Student: The target is a TfoX N-terminal domain-containing protein from Euzebya, and the binder is an 81-residue minibinder.

The target sequence is: MGEKGARLTADATARAEQLVEEWQPLGPVTSKKMFGGHGIFHDGSMFGMVDSKADVFLKARGEDSRVFEDAGSTKHGRMPYWSVPPTVADDEALLREWAQHAIDGIDR

The starting binder is: SEEEIIFEEIREFFNGPEGLKKLRQIAKEFQPEPSLESASIEEVIEVLRKAIKEGKITLENLKLMLLEAIFELDEEGEEEQ

In silico complex, binder last:
Amino acid sequence: MGEKGARLTADATARAEQLVEEWQPLGPVTSKKMFGGHGIFHDGSMFGMVDSKADVFLKARGEDSRVFEDAGSTKHGRMPYWSVPPTVADDEALLREWAQHAIDGIDR
Amino acid sequence: SEEEIIFEEIREFFNGPEGLKKLRQIAKEFQPEPSLESASIEEVIEVLRKAIKEGKITLENLKLMLLEAIFELDEEGEEEQ
Repeated sequence: MGEKGARLTADATARAEQLVEEWQPLGPVTSKKMFGGHGIFHDGSMFGMVDSKADVFLKARGEDSRVFEDAGSTKHGRMPYWSVPPTVADDEALLREWAQHAIDGIDR
Repeated sequence: SEEEIIFEEIREFFNGPEGLKKLRQIAKEFQPEPSLESASIEEVIEVLRKAIKEGKITLENLKLMLLEAIFELDEEGEEEQ
């Protein structure tokens, strides 16, 4: 299926809204537009991000980042946010497991 | 405009004393003199607006700096662990 038109901010917004809906089983997940991207929050704590290209990043620090490094994820600049490989990003159940991992890291 | 939307987000996310301090640090790169130590949030926004107009930074690059600053503020709040 091809693009429906806009691939820019509209694609990122649609992705953020999709993730908020799909991630409700993890608890109170919301999103907020932030400086051209979208922050993704669990119970008011940010654990994820969708950038302007609709790419998904998840927060991880220290040992929690090993899952991402082992999968070949790359860090977003100096922020503790890691890219999600396409094989994970395209698998709803697996992506939700990775999101739960990120949430567990911030809730401690 | 997108620029004005970003400035409104600055007011929302950097309105506390630690946020304003971080915002001043960002603006200092574009106006090192006179010092911005006591600048209000509106004064700092005007420094940023001028910097964009003068081509010292693009709006896209400013957005990246602001996003990084938000993460730094979040990290500072969690150091108590």

What is the site like?

Tutor: It combines strands and loops. The target offers Phe35 on a loop, a hydrophobic surface including Met34, Met46, Met49, Met79 and Tyr81, and positive charges such as Lys32, Lys59 and Arg61. The binder meets these mainly with helices 1 and 4. All structures and changes in binding described here are predictions, not measurements. Each variant is compared with the parent sequence, meaning the best design so far.

Student: What happens with Ile5 to Glu in helix 1, together with Leu67 to Thr in helix 4?

Tutor: The pair is predicted to be tolerated, with no real change, so it is not kept. Ile5 has no lasting contact, whereas Glu5 forms a salt bridge with target Lys33. Leu67 rests against target Met49, while the shorter Thr67 only grazes that residue and its neighbours. Gains and losses may cancel.

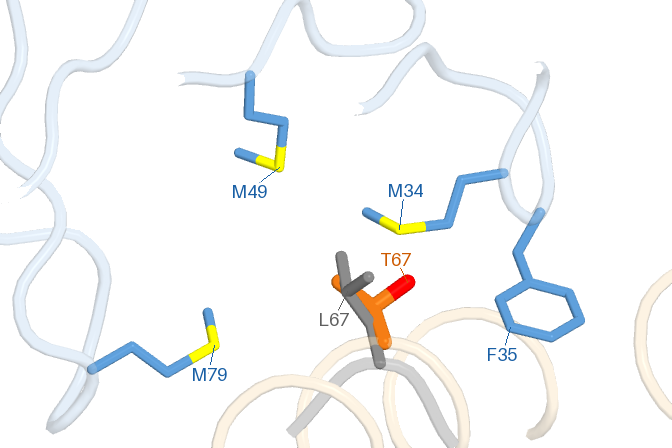
Leu67 to Thr near target Met34, Phe35, Met49 and Met79, with the old side chain gray, the new one orange and target residues blue. In every panel, a dashed line is a polar contact in that particular model; the discussion ignores those that don't recur across predictions.

Student: And Phe71 to Tyr, in helix 4?

Tutor: It is predicted to be tolerated, without benefit. Phe71 lies against target Met46, Met49, Met79 and Tyr81. Tyrosine keeps the ring and adds a hydroxyl, but this variant's placement is too uncertain to say what it touches.

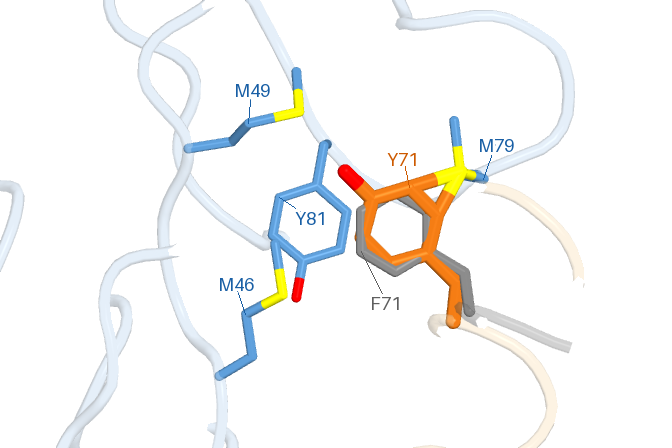
Phe71 to Tyr, with target Met46, Met49, Met79 and Tyr81.

Student: What about Ile6 to Thr, in helix 1?

Tutor: Predicted binding hardly moves, so the mutation is tolerated. Both side chains touch target Phe35, suggesting that this contact can be made by something smaller and more polar.

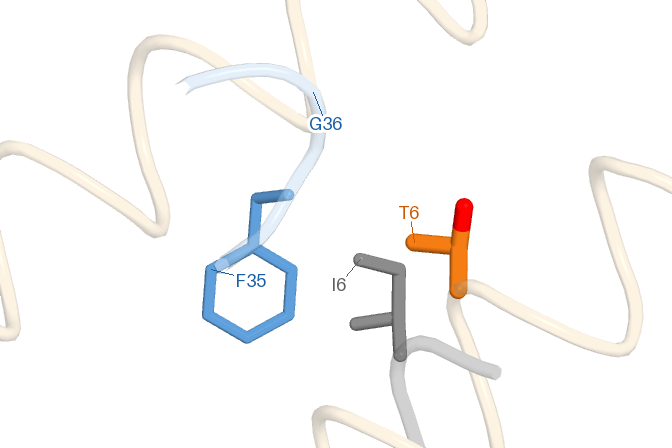
Ile6 to Thr beside target Phe35 and Gly36.

Student: How does Ser35 to Asp, in a binder loop, fare?

Tutor: This is predicted to be neutral. The serine has no consistent partner on the target, and no dependable pose shows whether the added charge finds one.

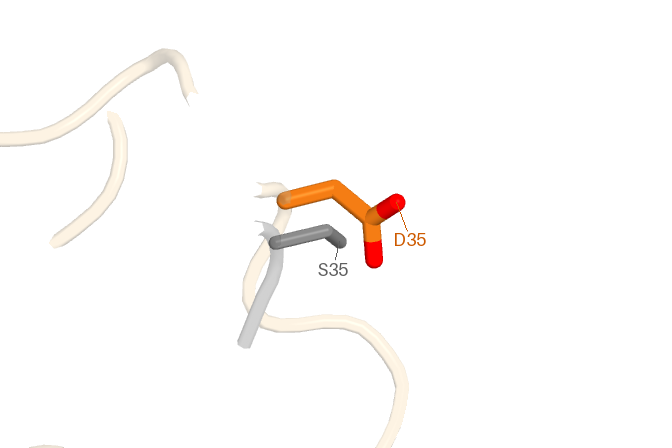
Ser35 to Asp, with no target residue near enough to draw.

Student: And Lys63 to Tyr, in helix 4?

Tutor: That mutation is predicted to be damaging. Lys63 leans on target Phe35, as lysine can through the hydrocarbon part of its side chain. A rigid ring may fit less well, though the variant cannot be placed reliably.

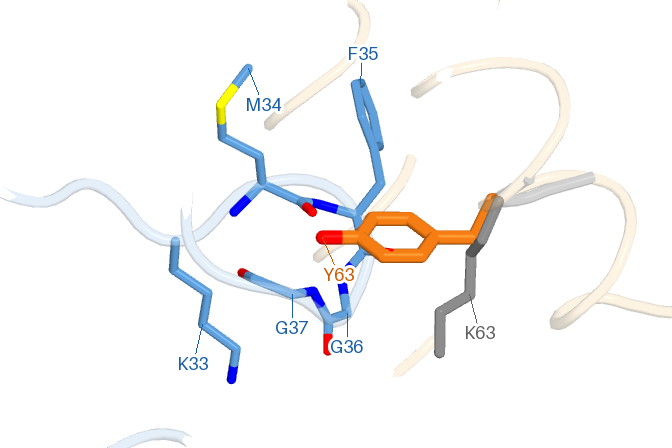
Lys63 to Tyr, laid onto the earlier design's pose, with target Lys33 through Gly37.

Student: What does Glu12 to Asn do in helix 1?

Tutor: It is predicted to be tolerated, leaving things level. Glu12 forms a salt bridge with target Lys32, which uncharged asparagine cannot do. The new pose is uncertain, but that bridge appears dispensable.

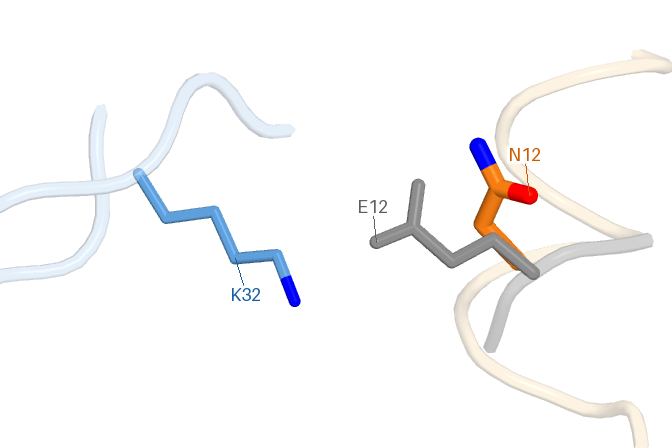
Glu12 to Asn beside target Lys32.

Student: Suppose Phe14 to Tyr, in the loop after helix 1, comes with Leu66 to Tyr and Leu67 to Met in helix 4?

Tutor: Together they are predicted to be damaging. Phe14 and Leu66 both touch target Phe35, and Leu67 meets target Met49. Extra bulk and hydroxyls might disturb the pocket around that ring, but without a trustworthy pose or separate variants, no single mutation can be blamed.

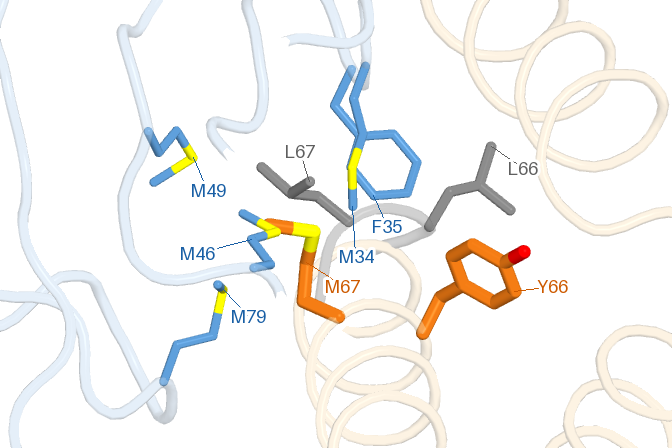
Leu67 to Met and Leu66 to Tyr, with target Met34, Phe35, Met46, Met49 and Met79.

Student: What about Phe13 to Tyr in helix 1, with Phe71 to Tyr and Asp74 to Met in helix 4?

Tutor: This combination is predicted to be advantageous, and it becomes the parent sequence. Tyr13 keeps the contacts with target Lys32 and Phe35, loses Met34, and adds a hydrogen bond to the backbone of Lys33. Tyr71 leaves target Met46 and Met49 and lies against Met79, Pro80 and Tyr81. Position 74 trades a salt bridge with target Lys59 for hydrophobic contact with Met34, Phe41 and Met46, a surface that plausibly suits a flexible, nonpolar methionine.

Elsewhere, binder Leu67 reaches target Phe35, and binder Glu68 touches target Arg78 and hydrogen bonds to its backbone. Tyr71 alone is neutral in the starting binder, so the credit stays with the group.

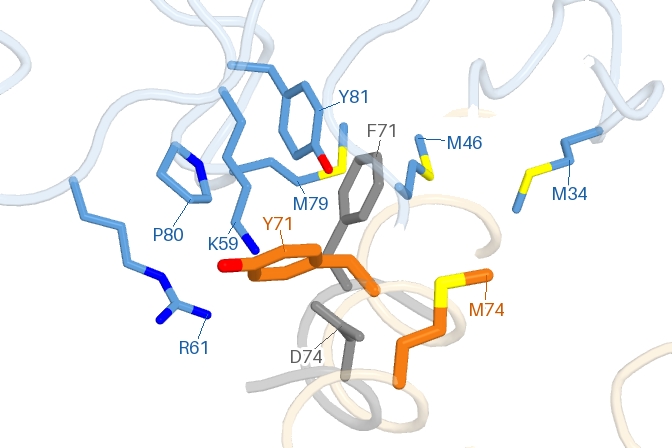
Phe71 to Tyr and Asp74 to Met, with target Met34, Met46, Lys59, Arg61, Met79, Pro80 and Tyr81.

Student: And Glu9 to Ile, in helix 1?

Tutor: It is predicted to be severely damaging. Glu9 both touches target Phe35 and hydrogen bonds to its backbone. An isoleucine side chain cannot make that bond, so the target loop may lose an anchor, although the variant's own pose is unresolved.

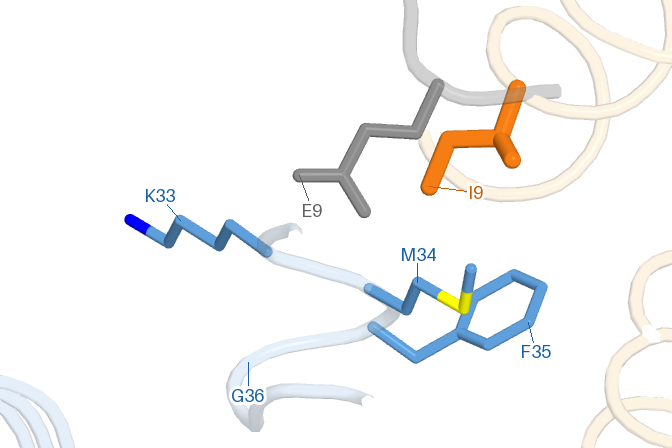
Glu9 to Ile, with target Lys33, Met34, Phe35 and Gly36.

Student: How do Leu67 to Phe and Glu75 to Asp, both in helix 4, fare?

Tutor: The prediction is that they are damaging. Leu67 touches target Met34, Phe35 and Met79, while the larger Phe67 keeps Met34 and shifts to target Gly37, His38, Met46 and Met49. Asp75 retains the salt bridges to target Lys59 and Arg61. However, binder Glu68 loses its packing against target Arg78, as does binder Met74 against target Met46. The pair may nudge helix 4 out of place.

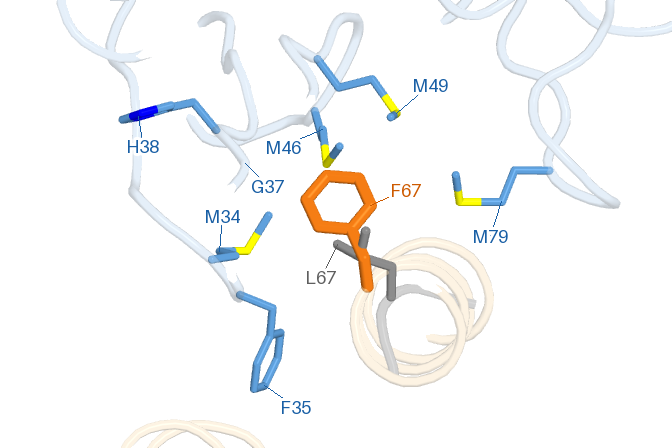
Leu67 to Phe among target Met34, Phe35, Gly37, His38, Met46, Met49 and Met79.

Student: What of Glu60 to Asp, Leu67 to Ile and Ile70 to Met, all in helix 4?

Tutor: They are predicted to be tolerated, with no net gain. Position 60 has no regular partner either way. Ile67 gives up target Met34, while Met70 keeps that same residue and adds target Phe35. Binder Glu68 again loses its packing against target Arg78. Contact seems merely redistributed.

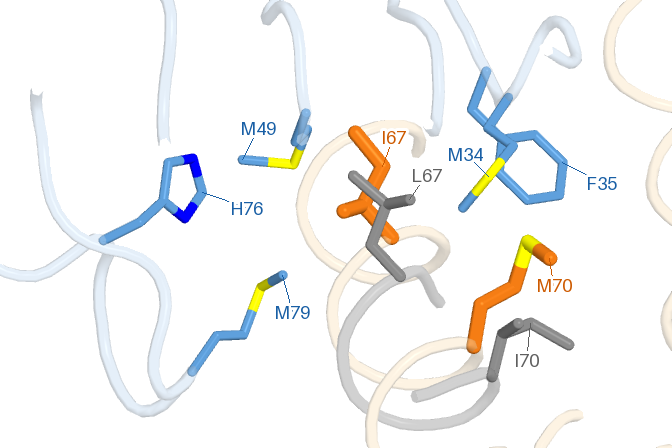
Leu67 to Ile and Ile70 to Met, with target Met34, Phe35, Met49, His76 and Met79.

Student: What does Lys63 to Tyr do in the present parent sequence?

Tutor: Here it is predicted to be severely damaging. Lys63 still lies against target Phe35, and again the tyrosine variant has no reliable placement. Two setbacks in different backgrounds suggest that this ring does not suit the position.

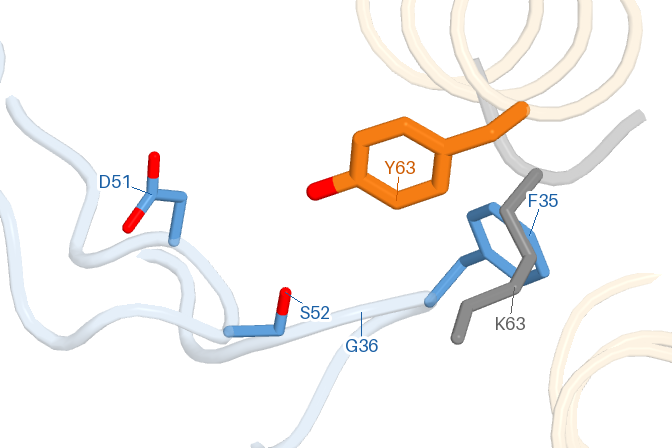
Lys63 to Tyr, with target Phe35, Gly36, Asp51 and Ser52.

Student: And Leu67 to Val?

Tutor: Valine is predicted to be tolerated but no better, so leucine stays. The smaller side chain keeps target Phe35 and Met79 and drops Met34. Binder Ile70 picks up target Phe35, perhaps compensating.

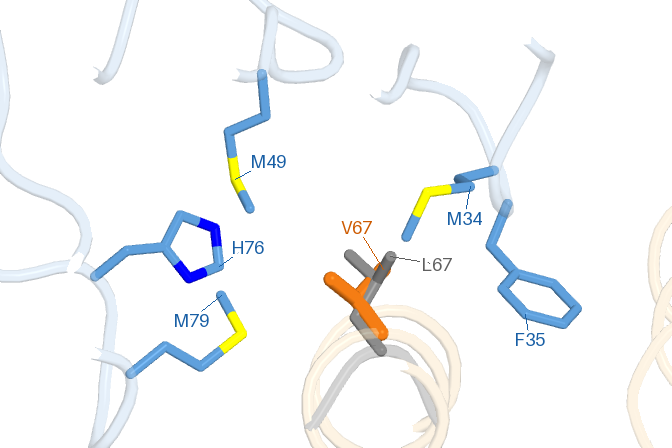
Leu67 to Val, with target Met34, Phe35, Met49, His76 and Met79.

Student: How about Ile70 to Leu?

Tutor: That is predicted to be advantageous, and it is carried forward. In the parent sequence Ile70 touches target Met34, whereas Leu70 reaches both Met34 and Phe35, and binder Leu67 lets go of that ring. Leucine branches farther from the backbone and generally suits helices better. Shape probably matters, since Met70 reaches the same pair in a variant that gains nothing.

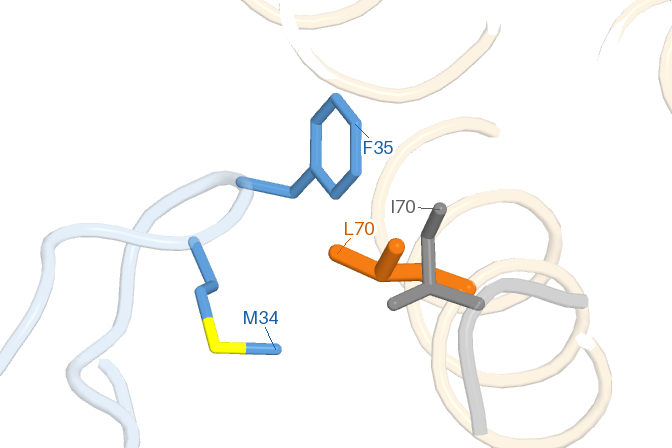
Ile70 to Leu beside target Met34 and Phe35.

Student: What if Ile6 to Thr comes with Glu75 to Phe?

Tutor: This variant is predicted to be severely damaging. Thr6 still touches target Phe35, but Phe75 exchanges the salt bridges with target Lys59 and Arg61 for contact with Met46. Since Thr6 alone is tolerated in the starting binder, the lost charge pairing is the likelier cause.

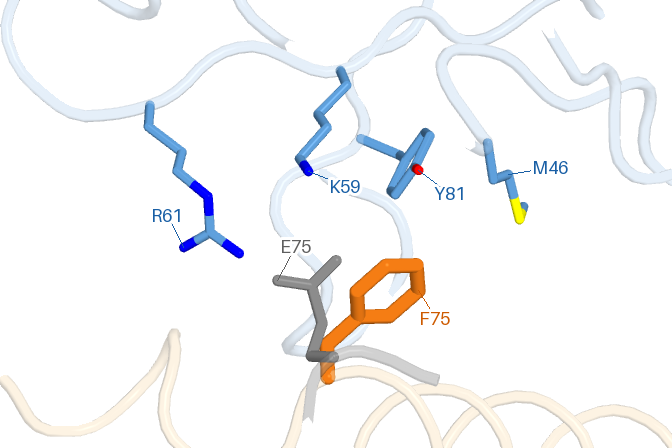
Glu75 to Phe, with target Met46, Lys59, Arg61 and Tyr81.

Student: And Leu67 to Thr by itself?

Tutor: It is predicted to be advantageous, and it joins the parent sequence. Leu67 touches target Met34 and Met79; Thr67 keeps only the latter, while binder Leu64 gains contact with target Gly77. A smaller residue may let helix 4 settle against that loop. Yet valine, and threonine paired with Glu5, are neutral in earlier backgrounds, so the benefit may depend on the surrounding residues.

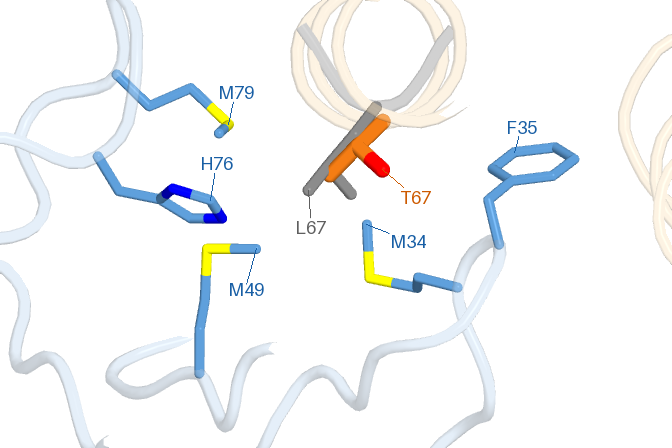
Leu67 to Thr, with target Met34, Phe35, Met49, His76 and Met79.

Student: What does Leu64 to Gly do, in helix 4?

Tutor: The mutation is predicted to be severely damaging. Glycine loses the contact with target Gly77, and binder Thr67 and Glu68 no longer rest against target Met79 and Arg78, respectively. Leu64 may brace this whole edge, and glycine also tends to destabilize helices.

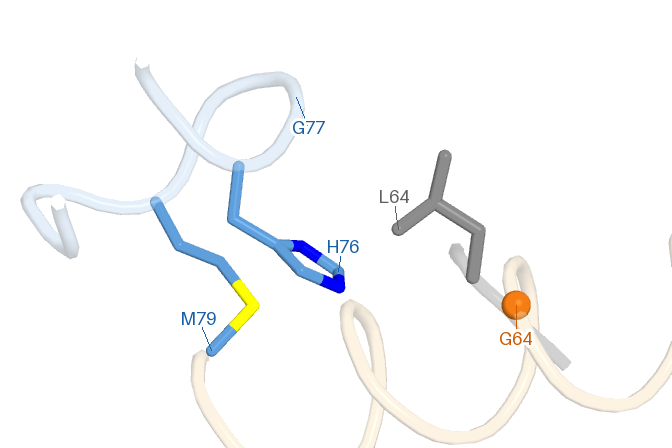
Leu64 to Gly, with target His76, Gly77 and Met79.

Student: And Phe7 to Val in helix 1, with Lys22 to His in helix 2?

Tutor: The pair is predicted to be advantageous, and both are kept. Neither position has a steady hold on the target before or after, so the contacts do not explain the gain.

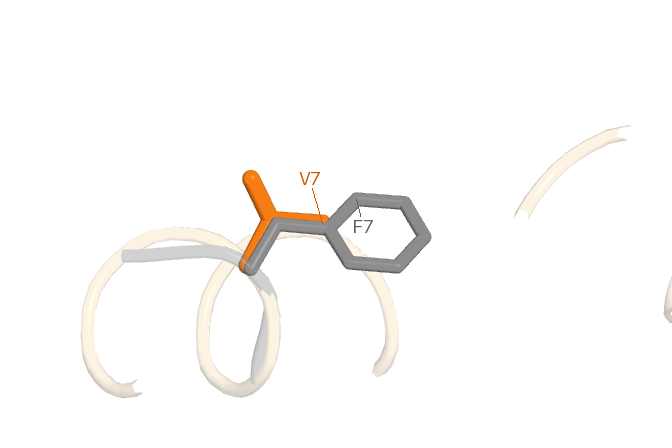
Phe7 to Val, with the old binder laid onto the new pose and no target residue near enough to draw.

Student: Which design is best overall?

Tutor: The one carrying Val7, Tyr13, His22, Thr67, Leu70, Tyr71 and Met74. Its predicted binding is far better than the starting binder's, and its interface is modelled with confidence.

Its sequence is: SEEEIIVEEIREYFNGPEGLKHLRQIAKEFQPEPSLESASIEEVIEVLRKAIKEGKITLENLKLMLTEALYELMEEGEEEQ

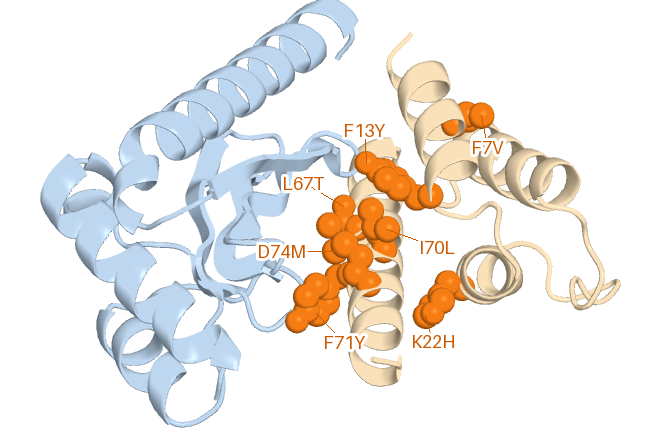
The whole final complex, with the target pale blue, the binder pale orange and side chains that differ from the start as orange spheres.

Student: So what does this target want from a binder?

Tutor: The predictions favor a largely hydrophobic pocket around target Phe35, built from binder Ile6, Ile10, Tyr13, Phe14, Lys63, Leu66 and Leu70, with Glu9 and Tyr13 hydrogen bonding to the nearby target backbone. Along the target's stretch from Gly77 to Tyr81, they favor leucine at binder position 64, a small threonine at 67, glutamate at 68 and an aromatic ring at 71. Binder Met74 covers target Met34 and Phe41, while an acidic residue at 75 pairs with target Lys59 and Arg61.

They disfavor isoleucine at binder position 9, tyrosine at 63 and glycine at 64. Aromatic rings at 66, 67 or 75 also look risky, although that evidence comes only from combined mutations.